# Nanobody mutations against an LLM class flavin-dependent oxidoreductase

The target is an LLM class flavin-dependent oxidoreductase from Alphaproteobacteria.

Target sequence: MPIASGRTIDMMAQYGLKAMVTLNGEKILDDVVRAFHDACHRHNRPTQLGEDMIWGAGVHLAETQEEAIRRLEPSHDERYKWFAPFGFVRYADEQGRTWGTPGAPSTVPTLREGVKQKAWFCGPAKEVIEGIKSIEARYPGLEDFMIHWAEGLPPHDFIEQLRWFAREVMPAFNRG

Starting nanobody, numbered sequentially: EVQLVESGGGLVQAGGSLRLSCVASGIDVSINFMAWYRQPPGNERDWVATIYGSRIYYADSVKGRFTVSRDNAKNTLYLQMNSLEPEDTATYYCWDEDNFIWGQGTLVTVSS

A model of the two together, with the target as the first chain:
């Protein structure tokens, strides 16, 4: 169940439910992970940071980050129209305030901002690996990652994304 | 029902300090995501600070001068305002992000 509010976080921790945070900017992710961790301890369920959570982010491989962004930007806007009102996709401004709150930006977040805030990892495999690892390193208990693939890809291109990811990205996440 | 009641506003000279209180009922300030906003005369509401659990974020214009805290036993959110400047003159509002509820506001006037 996606987390949208402090009360929802507390309820998930109270009942021992696994919490999902997907397509949110890294500051929002950090706020949610820490709030869930604190709520778990408050309810007598000590956890590691990120434990009992599923982190979801977008991935699109291309030879350059700019190429990946250019290809996805139109479909990203359509997807975010459906998710943003439900709190599934949230970014923060530079001061840490969540987009869509009073006085903050209220427009649908762009893909470029999503890449900037590590809600999407777009580009060459090396950059995608580095991005995912930077998040993994923050949260010792985080074991579950969910990939959001680009919507509307022709089947051949989608299969190529899967093969590329399996060949060039997945090996970097061996537990060694 | 959710209610937020701000108090502690008043007239203060530049360089002075005030402490605002937001007493909540119908919610738990230790759980809900909350914020302080302010509305200068004739202007839109401006964001001041947000508290997400143990994380607190401040607008650049108040960073270093304002501090948010809370007293969970009294279910109260505080805004400590130091080194006040005339441009801090505004009605200050408590905001409950979980429920999208505003308090009534408390007026702070900073004179030169």

All structures and binding effects here come from computation, not measurement.

## S54E+Y58M

In the binder's CDR2, Ser54 hydrogen-bonds to target Asp38, and Tyr58 grazes target Gln95. The predicted interaction suffers relative to the starting design, which remains the reference (the best design so far). No reliable pose emerges. Glu54 may be repelled by Asp38, but the mutations' effects cannot be separated.

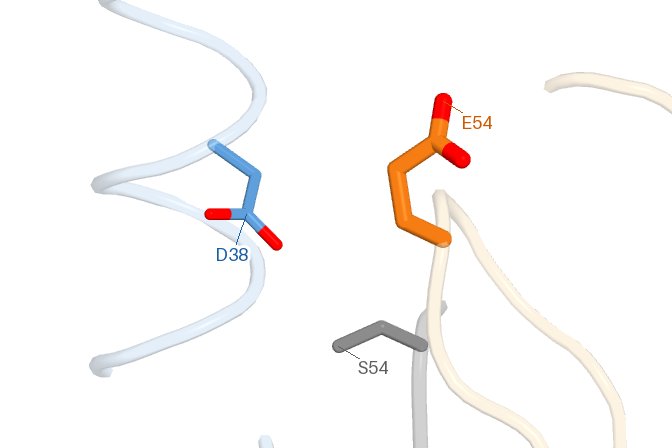
S54E beside target Asp38, with the old side chain gray, the new one orange and target residues blue. Here and below, any dashes link polar atoms that lie close in one sampled model; the text counts only contacts that most of the models share.

## N32D

Asn32, in CDR1, only brushes target Arg7. Replacing it with aspartate improves predicted binding, and this candidate becomes the reference. Asp32 forms a salt bridge with Arg7, probably because it adds a complementary charge with little change in shape.

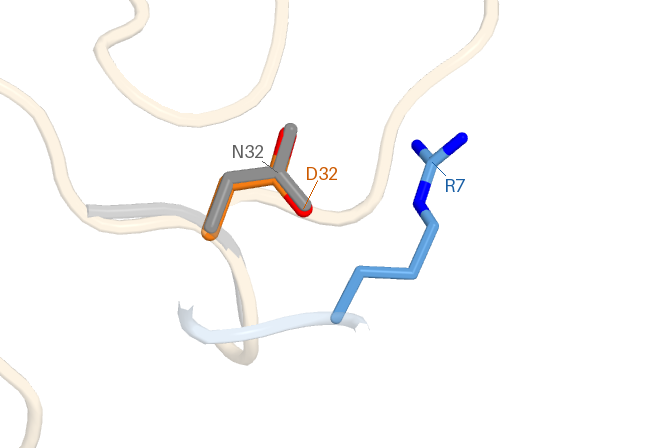
N32D beside target Arg7.

## D32N+D98E

Binder Asp32 pairs with target Arg7, while Asp98 in CDR3 rests against target Ser5 and hydrogen-bonds to the backbone of Gly6 and Arg7. Introducing D32N+D98E sharply decreases predicted affinity, leaving no dependable pose. The candidate amounts to the starting design plus D98E, which suggests that glutamate is too long for those backbone bonds.

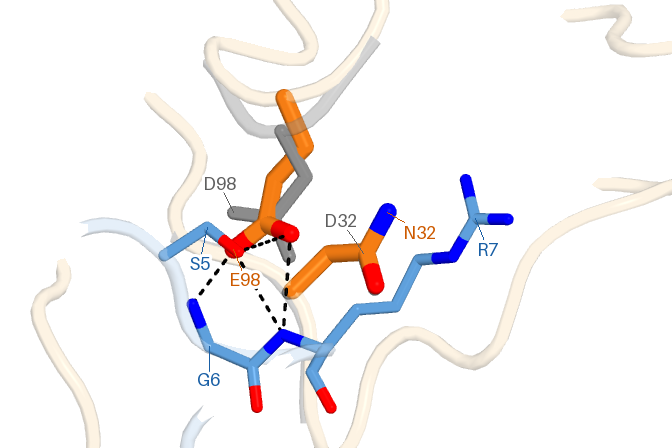
D32N+D98E near target Ser5, Gly6 and Arg7.

## D98L

Binder Asp98 meets the target backbone where a helix begins, at Gly6 and Arg7. Modeling suggests that D98L greatly loosens binding, and no pose is well supported. Leucine is similar in size but has no side-chain oxygen to accept hydrogen bonds from exposed backbone amides.

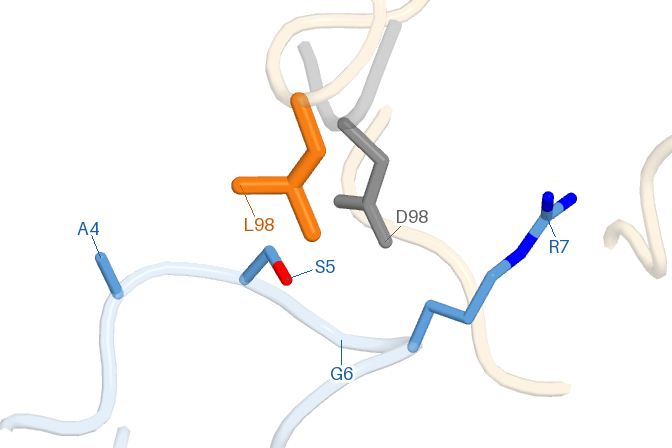
D98L overlaid on the reference pose, near target Ser5, Gly6 and Arg7.

## F33Y+D98T

Phe33, in CDR1, lies against target Gly6, Ile9 and Ala35, and binder Asp98 bonds to the nearby target backbone. With F33Y+D98T, the binder is expected to grip far worse, and its placement becomes uncertain. Either a hydroxyl on that nonpolar patch or the missing carboxylate could be responsible.

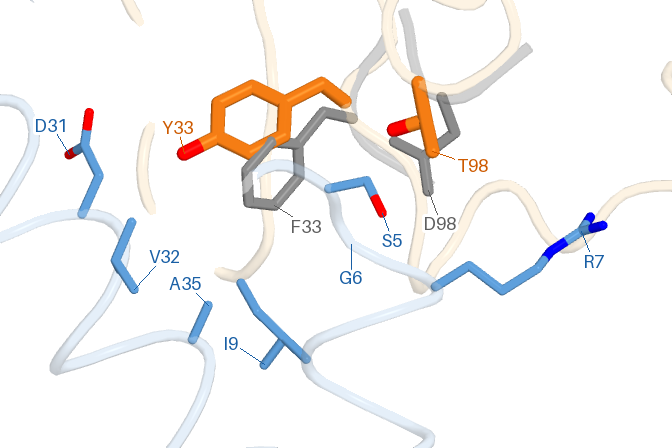
F33Y+D98T overlaid on the reference pose, near target Gly6, Arg7, Ile9 and Ala35.

## I27V+D28T

In CDR1, Ile27 has marginal contact with target Arg7, and Asp28 has no persistent partner. For this candidate, predicted affinity falls steeply, with no reliable pose. The contacts do not explain the loss, though the loop's shape may change.

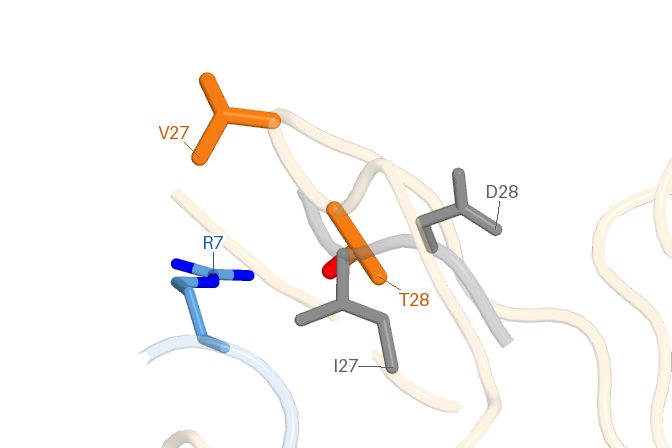
I27V+D28T overlaid on the reference pose, near target Arg7.

## Y58F

Binder Tyr58 sits at the interface edge, grazing target Gln95. The predicted interaction benefits from Y58F, which joins N32D in the reference. Phe58 still only grazes Gln95, but binder Ile31 now contacts target Arg7 and binder Glu97 forms a salt bridge with target Arg90. Removing the hydroxyl may therefore act indirectly, by a route the contacts do not reveal.

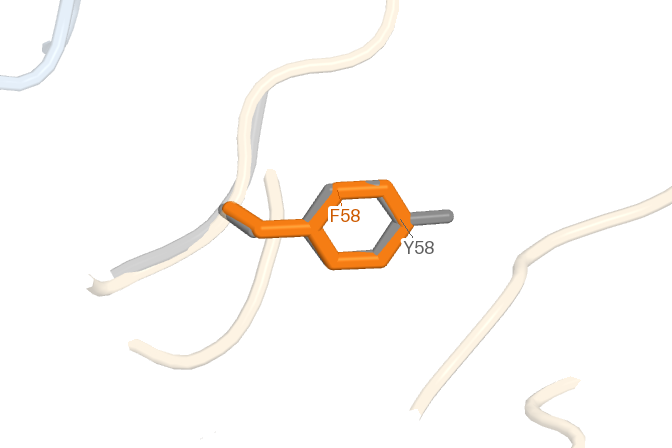
Y58F, with no target residue close enough to be drawn.

## R55K

Arg55, in CDR2, forms salt bridges with target Asp30 and Asp31 and lies against the like-charged target Arg34. R55K neither helps nor hurts predicted binding, so the reference stands. Lys55 keeps the salt bridges and remains near Arg34, suggesting that either long cation serves.

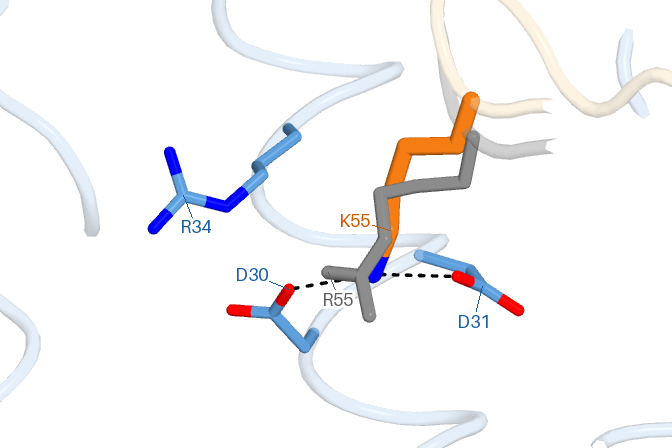
R55K beside target Asp30, Asp31 and Arg34.

## S30R

Ser30, in CDR1, makes only slight contact with target Arg42. Introducing S30R decreases predicted affinity. Arg30 gains no firmer contact, although binder Asp98 now also leans on target Arg7. Repulsion between Arg30 and Arg42 is a plausible cause.

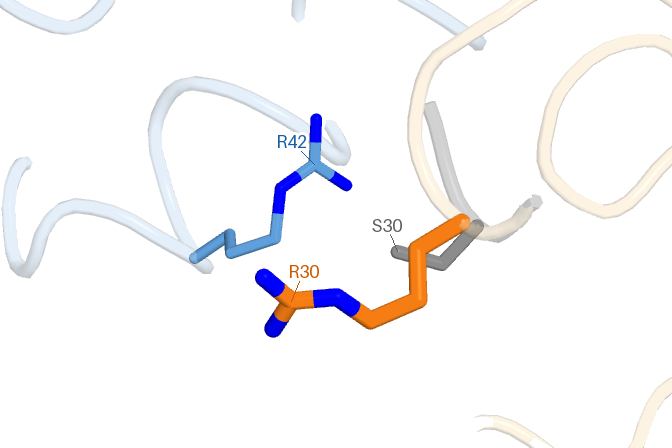
S30R beside target Arg42.

## D98S

Binder Asp98 still hydrogen-bonds to the backbone of target Gly6 and Arg7. Modeling indicates that D98S loosens binding severely, with no trustworthy pose. Serine is polar but shorter and uncharged. Together with the other substitutions here, this suggests that the site needs both the reach and the charge of aspartate.

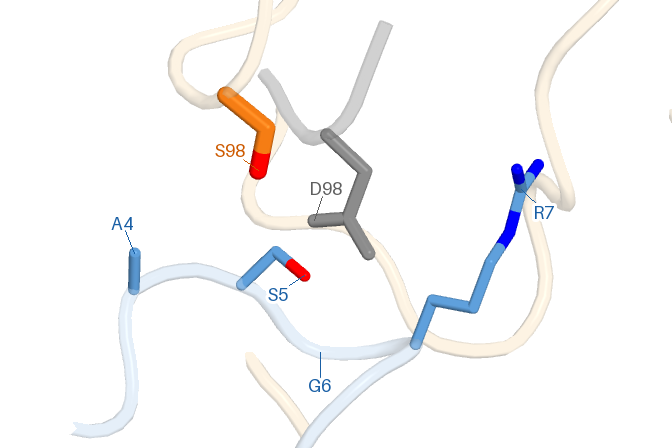
D98S near target Ser5, Gly6 and Arg7.

## F33Y+F58Y

Binder Phe33 covers target Gly6, Ile9 and Ala35, while binder Phe58 skims target Gln95. With both changed to tyrosine, the predicted grip is much weaker and no pose is reliable. Earlier references docked with Tyr58, so F33Y is the likelier cause, perhaps because the patch offers its hydroxyl neither room nor a partner.

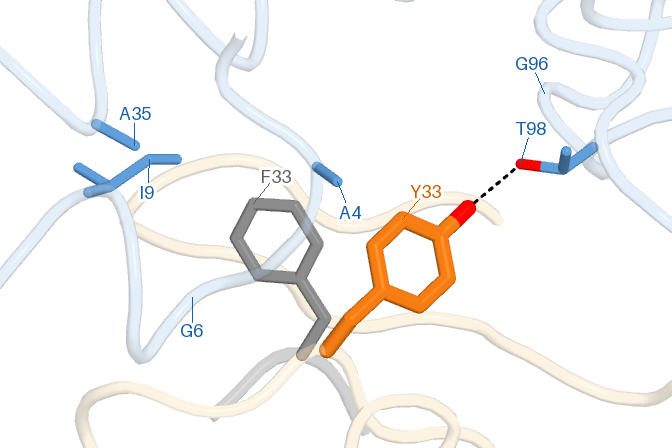
F33Y near target Gly6, Ile9 and Ala35.

## I27Y

Binder Ile27 has no lasting target contact in the current reference. For I27Y, predicted affinity drops sharply, and the binder cannot be placed with confidence. Interface contacts again offer no explanation. Ile27 may support the CDR1 conformation that presents Asp32 and Phe33.

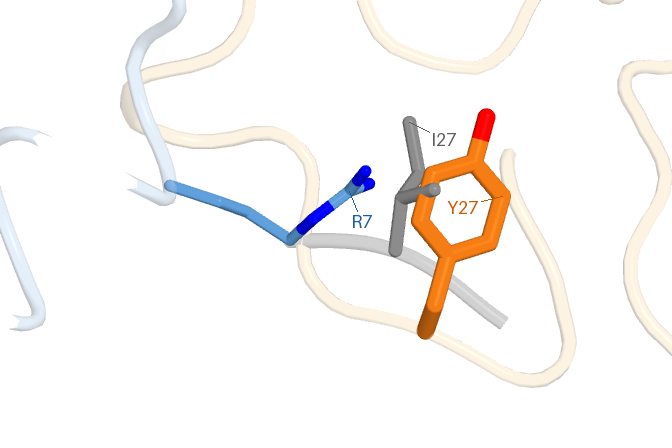
I27Y overlaid on the reference pose, near target Arg7.

## Y52K+R55K

In CDR2, Tyr52 rests on target Asp31 and hydrogen-bonds to target Thr98, while Arg55 pairs with target Asp30 and Asp31. The predicted interaction benefits, and both mutations enter the reference. Lys52 keeps the tyrosine's contacts and adds a salt bridge with Asp31, and Lys55 preserves the arginine's salt bridges. Since R55K alone is neutral, the gain probably comes from Lys52.

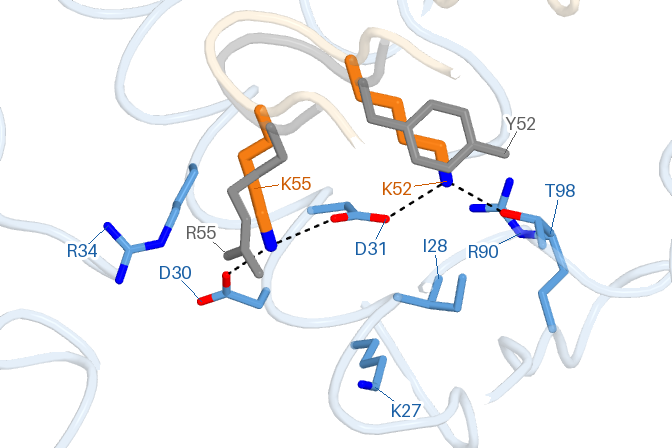
Y52K+R55K near target Asp30, Asp31, Arg34 and Thr98.

## K52D

Binder Lys52 engages target Asp31 and Thr98. Reversing its charge badly hurts predicted binding. The binder adopts a different pose, in which Asp52 forms a salt bridge with target Arg7. Repulsion from Asp31 probably disfavors the original arrangement, and the new pairing does not compensate.

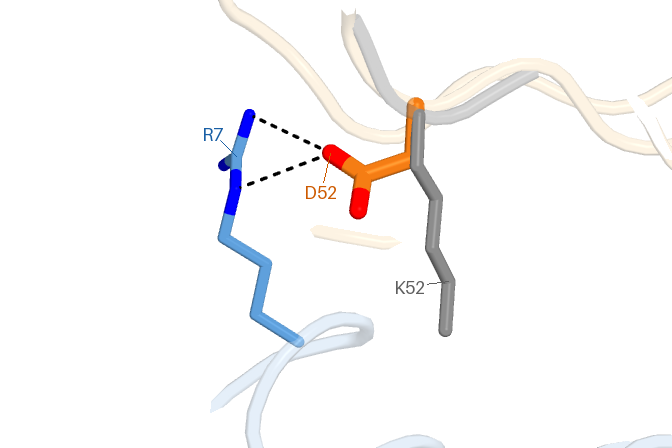
K52D near target Arg7, with the reference binder overlaid on the candidate's pose.

## S54H

Binder Ser54 hydrogen-bonds to target Asp38. Introducing S54H leaves predicted affinity essentially unchanged, and the reference keeps serine. His54 has only glancing contact with Asp38, so the hydrogen bond appears dispensable.

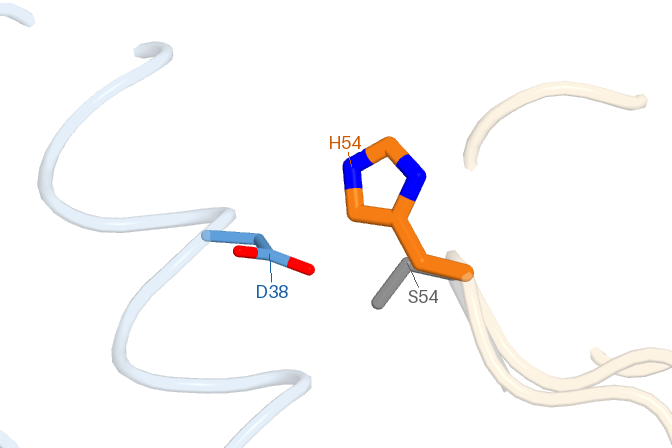
S54H beside target Asp38.

## Y57Q

Tyr57, in CDR2, hydrogen-bonds to target Asp31 and lies across Asp31 and Gly96. Modeling suggests that Y57Q greatly loosens binding, and no credible pose results. Glutamine can form hydrogen bonds but probably cannot replace the flat ring that spans the target's helix and adjacent loop.

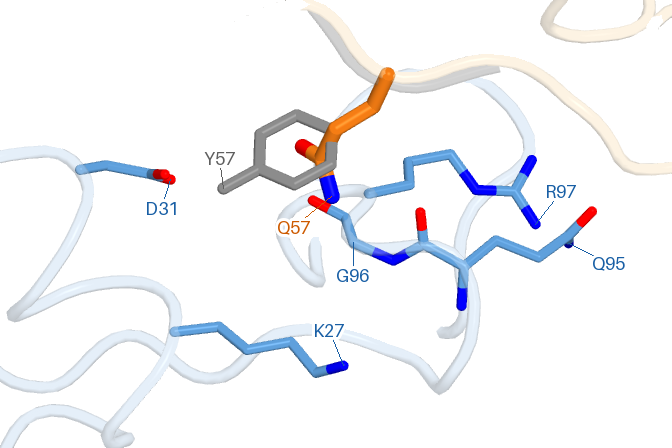
Y57Q overlaid on the reference pose, near target Asp31 and Gly96.

## K55G

Binder Lys55 pairs with target Asp30 and Asp31 and rests against Arg34. With K55G, the binder is expected to grip worse. Gly55 makes no consistent target contact, so the lost salt bridges apparently outweigh any relief of repulsion from Arg34.

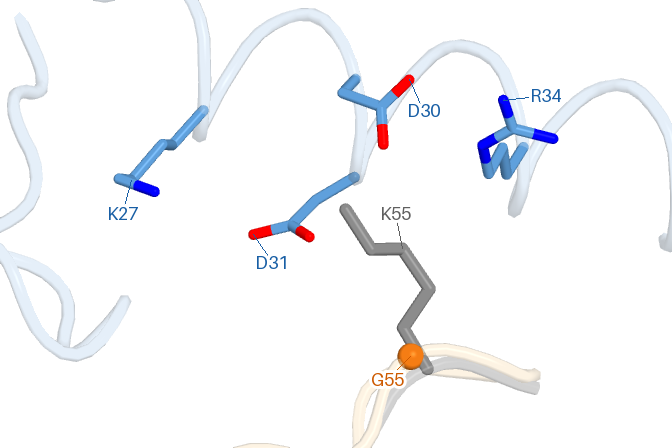
K55G near target Asp30, Asp31 and Arg34.

## F33E

Binder Phe33 occupies the patch formed by target Gly6, Ile9 and Ala35. For F33E, predicted affinity falls steeply, and no reliable pose remains. Glutamate removes the ring and would bury a charge against nonpolar residues, which is probably costly.

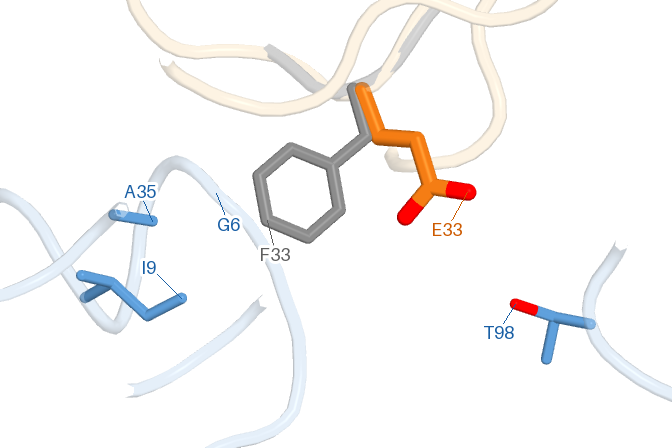
F33E overlaid on the reference pose, near target Gly6, Ile9 and Ala35.

## Final design

The best design carries N32D+Y52K+R55K+Y58F. It is predicted to bind far better than the starting nanobody, with moderate confidence in the modeled interface.

Final sequence: EVQLVESGGGLVQAGGSLRLSCVASGIDVSIDFMAWYRQPPGNERDWVATIKGSKIYFADSVKGRFTVSRDNAKNTLYLQMNSLEPEDTATYYCWDEDNFIWGQGTLVTVSS

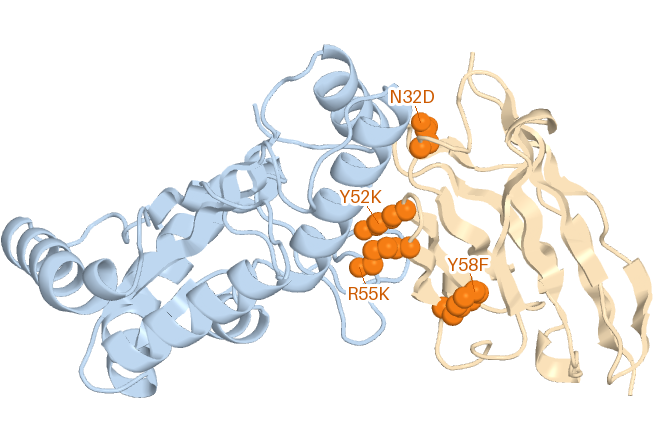
The final complex, with the target pale blue, the binder pale orange and side chains that differ from the start as orange spheres.

## What the predictions favor

At the target helix beginning at Gly6, the predictions favor binder Asp98 against the backbone, Asp32 opposite Arg7, and the nonpolar ring of Phe33 over Gly6, Ile9 and Ala35. At target Asp30 and Asp31, they favor long cations, with lysine at binder position 52 and lysine or arginine at 55, alongside the aromatic Tyr57. Phenylalanine is preferred to tyrosine at binder position 58, while 54 accepts serine or histidine.

Binder Tyr37, Trp47, Asp60, Trp95 and Trp102 contact the target loop from Gln95 to Pro102, and binder Ile31 and Asn99 contact target Arg7, but their preferences are untested.

The predictions argue against replacing binder Asp98 or Tyr57, adding polarity at 33, or placing an acid at 52, glycine at 55 or arginine at 30. They also favor keeping binder Ile27, even though it has little contact with the target.